Side-chain preferences of an antibody Fv modelled against a zinc-ribbon domain-containing protein

A loop arginine, contacted by both chains of the starting antibody Fv, was the most distinctive residue of the site on the target, a zinc-ribbon domain-containing protein. The rest of the site combined neighbouring loops, several strands and a little helix. No binding was measured, and all structures and outcomes described here were computational predictions.

Target sequence: MSYRPIISNVEEASNNEKDGLYEFIFYLADGTECRTFYNRYPEWKMTNITRLQKTPCPVCRKDFICRCMESFRDNLQQQVIDNEWLEKAIVK

Starting Fv: VH: EVQLQQSGAELVRPGASVKLSCTASGFDITDYYMHWVKQRPEQGLEWIGRIYPGSGDTEYDPSFQGKATITADTSSNTAYLELSSLTSEDTAVYYCTRLNQDAAFSLDYWGQGTSVTVSS VL: DIQMTQSPASLSASVGETVTITCRASGNIGNYLAWYQQKQGKSPQLLVYNVAYLADGVPSRFSGSGSGTQYSLKINSLQPEDFGSYYCQHVDDDLALTFGGGTKLEVK

Predicted complex (target, then binder):
């Protein structure tokens, strides 16, 4: 079976509003947490994603640093768009 | 507070070996990739290699294969760089540094450097 | 294997000037580019990561930009503490590193 991430919550971690640079923490339904990096202008674009080392990777099942979550940028970005996750995290 | 404390300066003869240490405080080295970087006098930075102490996984720049050996002792929170068959080309400052995935895999903390001088 | 070409190798400037340092990669490196500052006799320090993000404590007069194979570090209104050497750096999928050749920024 292929892994399919599901976002359960998003929190803003930092921002530089002037330059449109944002960081968020993505909480996934399986307990995986990711830090994501965004450019806001001209439109929201995820530029990077890293898994936080709180639980083993849901893909490679290892507990050390990996880049497996990068394969899911497009999927996660679509969920962000569909559910307005970044807008919700900023307003909070 | 995160710190990387490196061992003291070394004056060594050609053909000898030297083992440099880098002791971390404020974090557990098993959670990070630890990197070693060489800087010859008045020159730029050269990547030597890295270790993930949690697994022992290593990788080296091809030009340091056979020259450098990177190890770690997780119980003392210390990474090591061993340089063998020293020549004058090995005279340099050697830095240890931590790779942080939360900073997009950048090197967020550096040791103070260890000077190695190879002379007859 | 990605090579990083940094220019200029040296640069003279006065306090208050704006300078730009460039780094060119031999292939597309995406957003895995960082900049380091090294003052004379000191260790390098992280200045910019992920192309444009400033490390903690770095003043806003520093900015990074670029994409694909072309990247720049800009320093607006130079201060006396900004003189020193600057290095770009790429990290690959295996967490191997490649540094640019460096730029020495000297007071005119």
């Amino acid at each position: 079976m292929s892994y399919r991430p599901i976002i359960s919550n998003v929190e803003e971690a930092s921002n530089n509003e002037k330059d449109g640079l944002y960081e968020f923490i993505f909480y996934l339904a399986d307990g995986t947490e990711c830090r994501t990096f965004y450019n806001r202008y001209p439109e929201w674009k995820m530029t990077n994603i890293t898994r936080l080392q709180k639980t083993p990777c849901p893909v490679c099942r290892k507990d050390f640093i990996c880049r497996c979550m990068e394969s899911f940028r497009d999927n996660l970005q679509q969920q962000v768009i569909d559910n307005e996750w970044l807008e919700k995290a900023i307003v909070k | 507070e995160v710190q990387l404390q490196q061992s003291g300066a070394e004056l060594v003869r050609p053909g000898a070996s030297v083992k440099l240490s880098c002791t971390a405080s404020g974090f557990d080295i098993t959670d990070y990739y630890m990197h070693w970087v060489k800087q010859r006098p008045e020159q730029g930075l050269e990547w030597i290699g890295r270790i993930y102490p949690g697994s022992g996984d290593t990788e080296y720049d091809p030009s340091f294969q056979g020259k450098a050996t990177i190890t770690a002792d997780t119980s003392s929170n210390t990474a090591y760089l061993e340089l063998s068959s020293l020549t004058s080309e090995d005279t340099a400052v050697y830095y240890c540094t931590r790779l942080n995935q939360d900073a997009a895999f950048s090197l967020d903390y550096w040791g103070q450097g260890t000077s190695v001088t190879v002379s007859s | 294997d990605i090579q990083m070409t940094q220019s200029p190798a040296s640069l003279s400037a006065s306090v208050g000037e704006t300078v730009t340092i460039t780094c060119r990669a031999s292939g597309n490196i995406g957003n895995y580019l960082a900049w380091y500052q090294q003052k004379q006799g000191k260790s390098p320090q992280l200045l910019v990561y992920n192309v444009a993000y400033l490390a903690d404590g770095v003043p806003s007069r520093f900015s990074g930009s670029g994409s694909g194979t072309q990247y720049s570090l800009k320093i607006n209104s130079l201060q006396p503490e900004d003189f020193g050497s600057y290095y770009c750096q790429h990290v690959d999928d295996d967490l191997a590193l490649t540094f640019g050749g460096g730029t020495k920024l000297e007071v005119k």

Binder residues are marked VH or VL and numbered sequentially along each chain, not by an antibody scheme. Each variant was built on and compared with the baseline, the best design up to that point.

The replacement VL Y53F altered a CDR-L2 tyrosine that lay against target Leu21, Glu23 and Phe37 and hydrogen-bonded to the backbone of Tyr22 and Tyr38. After this change, the binder was predicted to hold the target more tightly than the starting design did, and it became the baseline. The phenylalanine gave up the hydrogen bonds but kept the packing and extended it to target Tyr22. The ring probably mattered more than the hydroxyl, whose bonds may not have repaid the cost of leaving water.

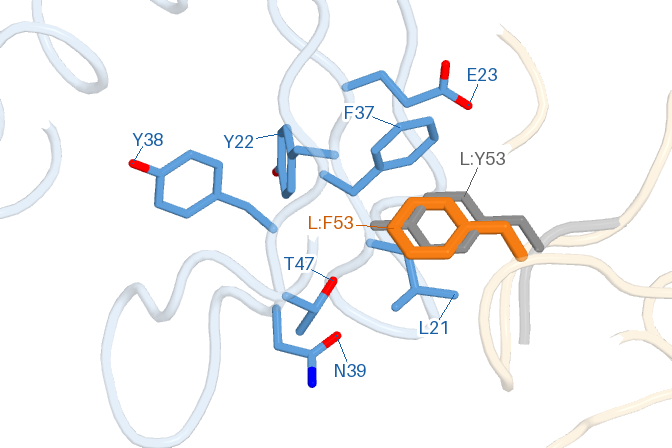
VL Y53F, with the old side chain in gray, the new one in orange, and target residues including Leu21, Tyr22, Glu23 and Phe37 in blue. Throughout, dashed lines are the polar contacts of just the one model drawn; some don't hold up in repeat predictions, and the text doesn't count them.

VL F53L then put leucine in place of that ring, which rested on target Leu21, Tyr22, Glu23 and Phe37. This variant's affinity was estimated to be far lower than the baseline's, and phenylalanine was kept. No reliable bound structure emerged, but a smaller, branched side chain plausibly could not cover these strands as a flat aromatic ring did.

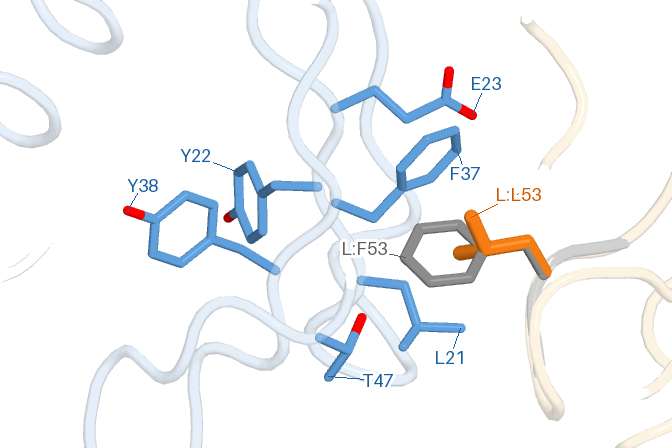
VL F53L, superposed on the earlier pose, beside target Leu21, Tyr22, Glu23 and Phe37.

In CDR-L3, VL D93P removed an aspartate that formed a salt bridge with target Arg67. Assessed against the target, the variant showed essentially no change in computed affinity and was not adopted. Proline lay against Arg67, while VL Tyr32 lost its hydrogen bond to that arginine. The salt bridge thus seemed dispensable, perhaps because water competed for the charges.

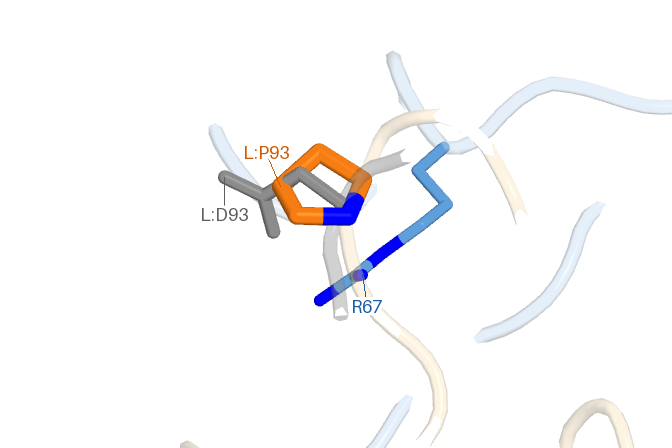
VL D93P beside target Arg67.

VH Y32F concerned a CDR-H1 tyrosine with no persistent target contact. The replacement tended to leave modelled binding alone, and the baseline stood. Phenylalanine made no lasting contact either, consistent with a peripheral position in this baseline.

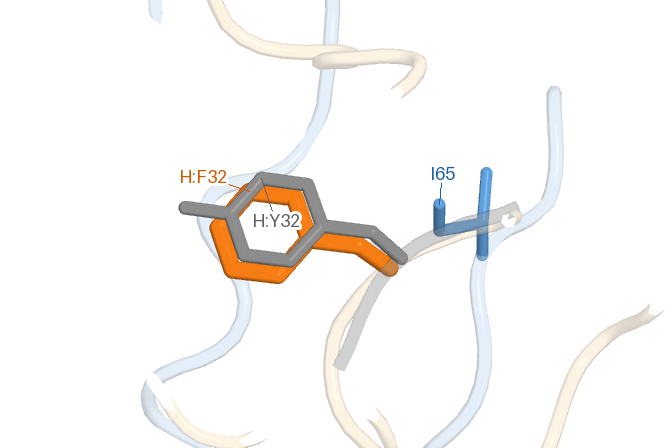
VH Y32F near target Ile65.

On the other chain, VL Y32K replaced a CDR-L1 tyrosine that hydrogen-bonded to target Asn48, Arg67, Glu70 and Arg73 and packed against all but Arg73. Once lysine was introduced, the Fv became a far weaker binder in the prediction, so tyrosine stayed. The complex could not be modelled with confidence. Lysine might have paired with target Glu70, but it lacked the ring and would have brought a positive charge near the arginines, either of which could explain the loss.

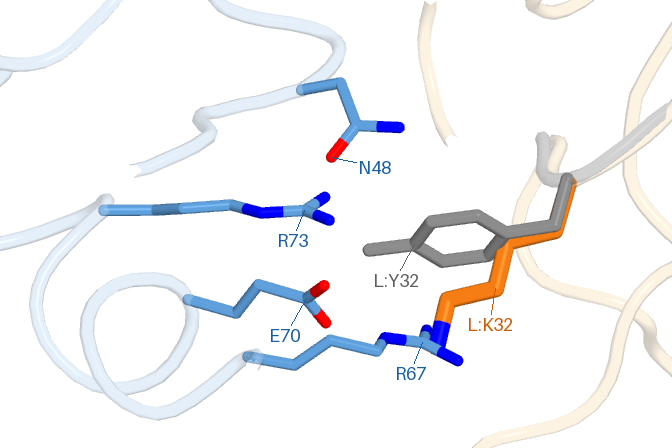
VL Y32K, superposed on the earlier pose, among target Asn48, Arg67, Glu70 and Arg73.

VH F105Y added a hydroxyl to the CDR-H3 ring that lay on target Thr50, Ile65 and Arg67. After the replacement, the binder was expected to hold the target about as tightly as the baseline, which was retained. Tyrosine still met Thr50 and Ile65 but no longer Arg67, and VL Asn50 gained packing against target Asn48. These small shifts may have offset each other.

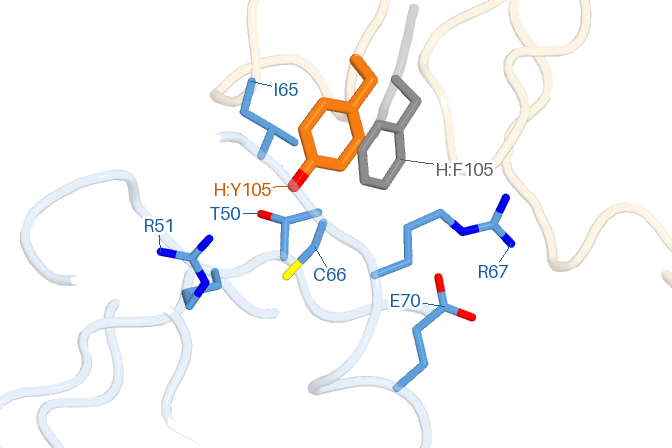
VH F105Y with target Thr50, Ile65, Cys66 and Arg67.

The next variant combined VH D102V, VL F53Y and VL D93N. The aspartates had formed salt bridges with target Arg35 and Arg67, respectively, and the phenylalanine had covered the patch around target Leu21 and Phe37. Its affinity was estimated to be lower than the baseline's, and it was set aside. Its contacts were too uncertain to read. Undoing the earlier gain at VL position 53 and removing negative charges could both have contributed, but their shares could not be separated.

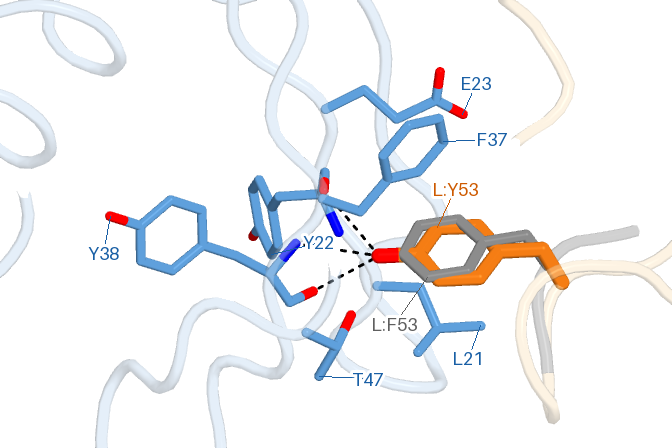
VL F53Y with target Leu21, Tyr22, Glu23, Phe37 and Tyr38.

VH A104G, VL N50Y and VL V91I were also made together. VL Asn50 had hydrogen-bonded to target Thr47 and Asn48, whereas VH Ala104 only grazed target Phe37 and Asn48, and VL Val91 only grazed target Arg67. Against the target, the variant registered a large loss in computed affinity and was discarded. It yielded no dependable pose. A bulky tyrosine in the asparagine's place was one possible cause, although a more flexible CDR-H3 or crowding by isoleucine could not be excluded.

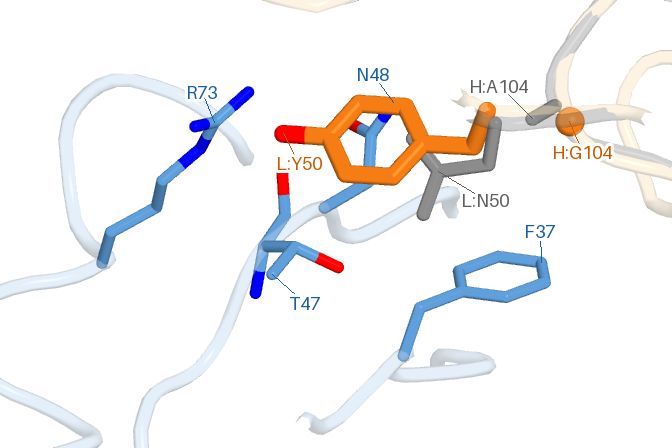
VL N50Y and VH A104G, superposed on the earlier pose, near target Phe37, Thr47, Asn48 and Arg73.

VL N50H changed only that CDR-L2 asparagine, the partner of target Thr47 and Asn48. This replacement greatly worsened predicted binding, and asparagine was kept. Again the Fv could not be placed with confidence. Since histidine can also form hydrogen bonds, the position appeared to need the size and geometry of the small amide as well as its polarity.

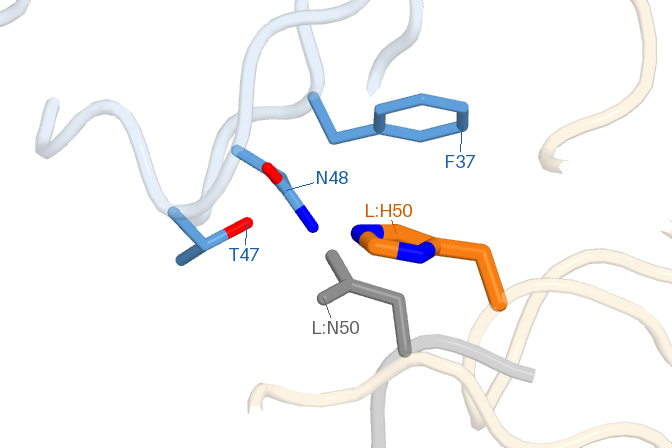
VL N50H beside target Phe37, Thr47 and Asn48.

VH F105G removed the whole side chain that rested on target Thr50, Ile65 and Arg67. With glycine introduced, the modelled Fv became neither a tighter nor a weaker binder, and the baseline was unchanged. Glycine made no steady contact, but target Arg67 gained a backbone hydrogen bond from VL Val91 and packing from VL Asp93. Hydrogen bonds from VL Tyr32 to target Arg67 and from VL Asn50 to target Thr47 were lost. Rearrangement around the arginine may have compensated for the missing ring.

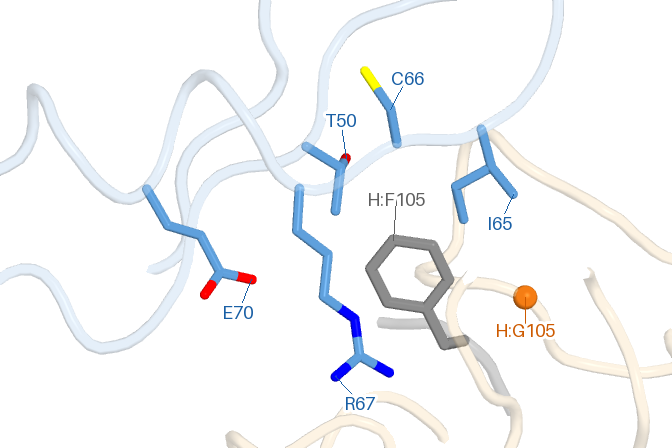
VH F105G with target Thr50, Ile65, Cys66 and Arg67.

VH Y32A, VH F105L and VL D93E together altered the peripheral tyrosine, the same CDR-H3 ring and the aspartate paired with target Arg67. After these replacements, the binder was predicted to hold on about as tightly as the baseline, and none was carried forward. Leucine preserved the ring's contacts, and glutamate lay against Arg67 without a salt bridge. VL Tyr32 exchanged its hydrogen bond to Arg67 for one to the backbone of target Ile49, the VL Val91 backbone bonded to Arg67, and VL Asn50 packed against target Asn48. This region again seemed to accept several comparable arrangements.

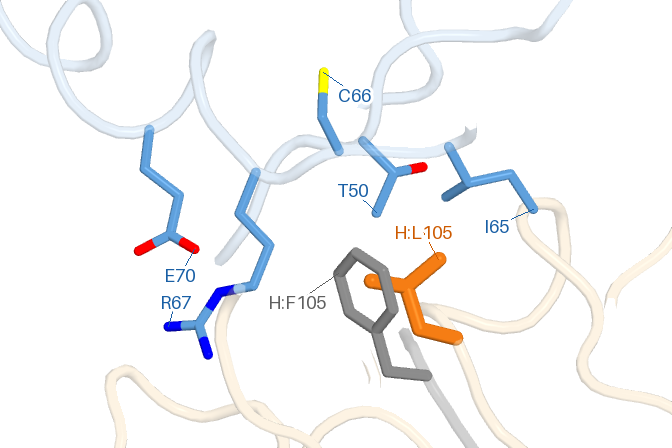
VH F105L with target Thr50, Ile65, Cys66 and Arg67.

Another variant joined VH D31W, VL N31H and VL Y49W. The aspartate and asparagine had only brushed target Gln53 and Thr47, respectively, while the framework tyrosine had hydrogen-bonded to target Glu23 and leaned on Phe37. Its affinity was estimated to be far lower than the baseline's, and it was dropped. No trustworthy complex was obtained. All the new side chains were larger, so crowding was plausible, but no single replacement could be blamed.

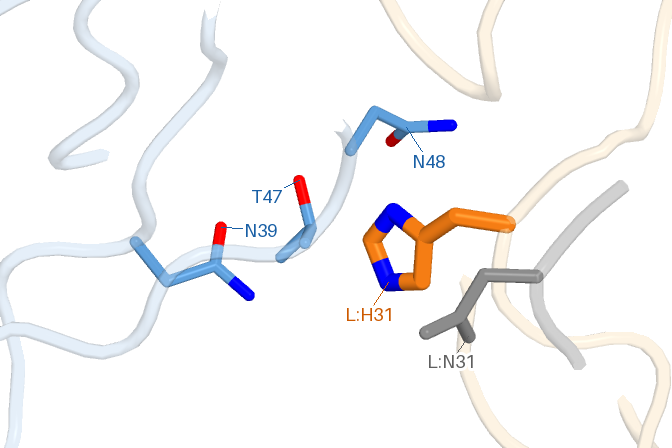
VL N31H near target Asn39, Thr47 and Asn48.

VH D102L, made alone, replaced the CDR-H3 aspartate that packed against target Arg35 and formed a salt bridge with it. The computed result against the target was a loss in affinity, so the baseline held. The new contacts remained uncertain, but leucine, though similar in shape, could not offer the arginine a countercharge. Together with the earlier valine-containing variant, this suggested a preference for an acid here.

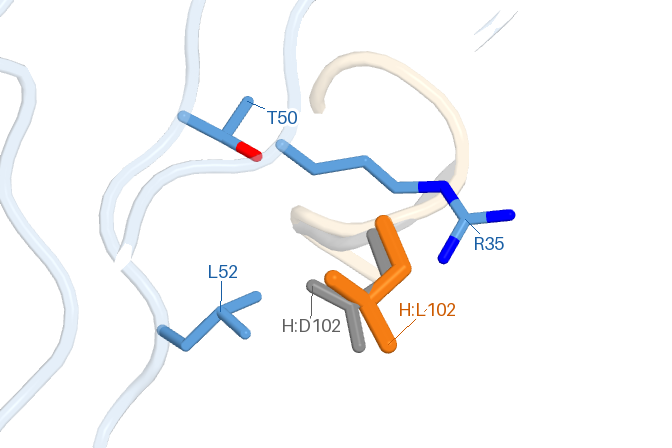
VH D102L with target Arg35, Thr50 and Leu52.

VH Q101N, VH D102E and VL D93S were then combined. The glutamine had packed against target Gln53 and Ile65, bonded through its backbone to Thr50, and hydrogen-bonded to the backbone of Arg51; the aspartates had paired with target Arg35 and Arg67. This combination greatly improved predicted binding and became the baseline. VH Asn101 kept the hydrogen bonds and the Ile65 contact, VH Glu102 kept the salt bridge while also reaching target Leu52, and VL Ser93 scarcely met Arg67. Elsewhere, VH Ser55 packed against target Phe64 and VL Asn50 against target Asn48, and the VL Val91 backbone gained a hydrogen bond to Arg67 as VL Tyr32 lost one. The longer acid may have seated CDR-H3 better, but the gain could be assigned only to the set.

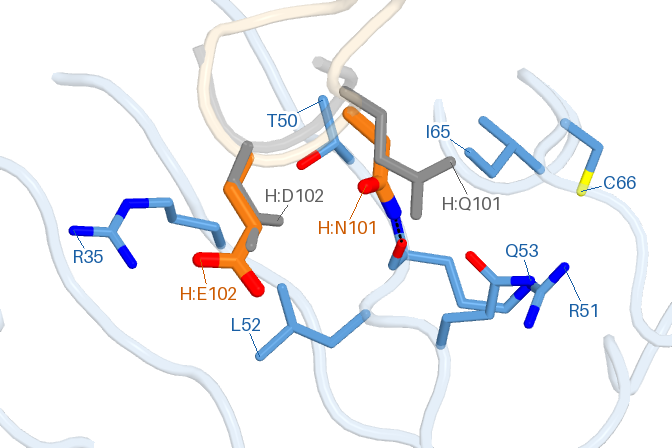
VH Q101N and VH D102E with target Arg35, Thr50, Arg51, Leu52, Gln53 and Ile65.

VH F105Y was repeated on this baseline, where the phenylalanine touched target Thr50, Ile65, Cys66 and Arg67. Once the hydroxyl was introduced, the Fv was predicted to become a far weaker binder, and phenylalanine was retained. Tyrosine hydrogen-bonded to the Cys66 backbone instead of packing against that residue, and VL Asn50 lost contact with target Phe37. Because the same replacement had been neutral before, the adjusted interface may have had less room for a polar group.

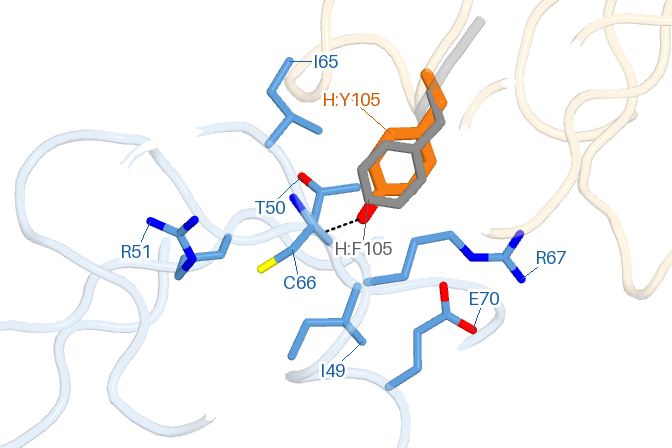
VH F105Y among target Thr50, Ile65, Cys66, Arg67 and Glu70.

VH Y32F was likewise repeated, with the tyrosine now just grazing target Ile65. After the replacement, the binder was predicted to hold the target far more loosely than the baseline did, so tyrosine remained. Phenylalanine grazed Ile65 too, and VH Ser55 lost its packing against target Phe64. These modest changes did not explain so large a loss.

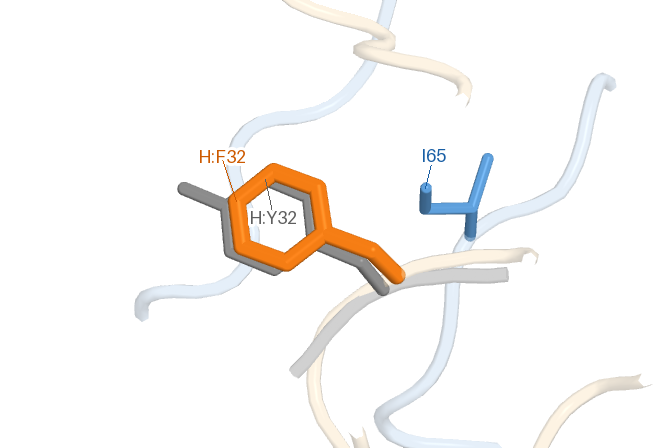
VH Y32F beside target Ile65.

The best design overall carried VH Q101N, VH D102E, VL Y53F and VL D93S. Its interface was modelled with confidence, and its predicted binding was far better than that of the starting Fv.

Final Fv: VH: EVQLQQSGAELVRPGASVKLSCTASGFDITDYYMHWVKQRPEQGLEWIGRIYPGSGDTEYDPSFQGKATITADTSSNTAYLELSSLTSEDTAVYYCTRLNNEAAFSLDYWGQGTSVTVSS VL: DIQMTQSPASLSASVGETVTITCRASGNIGNYLAWYQQKQGKSPQLLVYNVAFLADGVPSRFSGSGSGTQYSLKINSLQPEDFGSYYCQHVDSDLALTFGGGTKLEVK

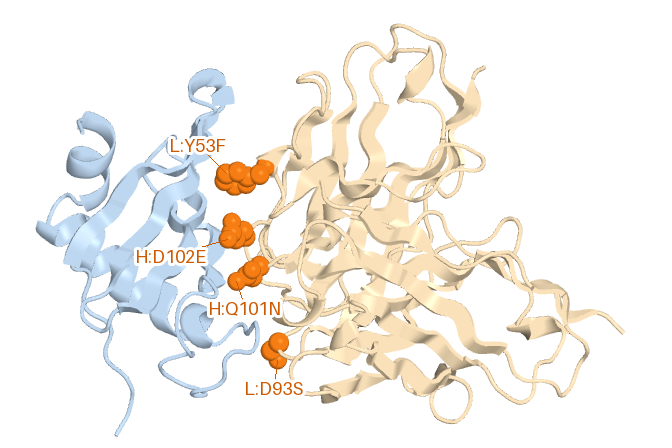
The final complex, with the target in pale blue, the binder in pale orange and the side chains that differ from the start as orange spheres.

Taken together, the predictions favored an aromatic ring at VL position 53, preferably phenylalanine, over target Leu21, Tyr22, Glu23 and Phe37. They also favored a small amide at VL position 50 for target Thr47 and Asn48, and tyrosine at VL position 32 among target Asn48, Arg67, Glu70 and Arg73. Opposite target Arg35 they preferred an acid at VH position 102, with the best result from glutamate accompanied by VH Asn101 and VL Ser93. Target Arg67 needed no salt bridge from VL position 93, being held in the final model by packing and the CDR-L3 backbone. VH Tyr33 and Tyr52 covered target Ile65 and Phe64 but were never varied.

The predictions disfavored leucine at VL position 53, lysine at VL position 32, rings at VL position 50 and hydrophobic residues at VH position 102. They also favored keeping VH Phe105 and VH Tyr32 in the final interface, where replacements tolerated on an earlier baseline had become costly.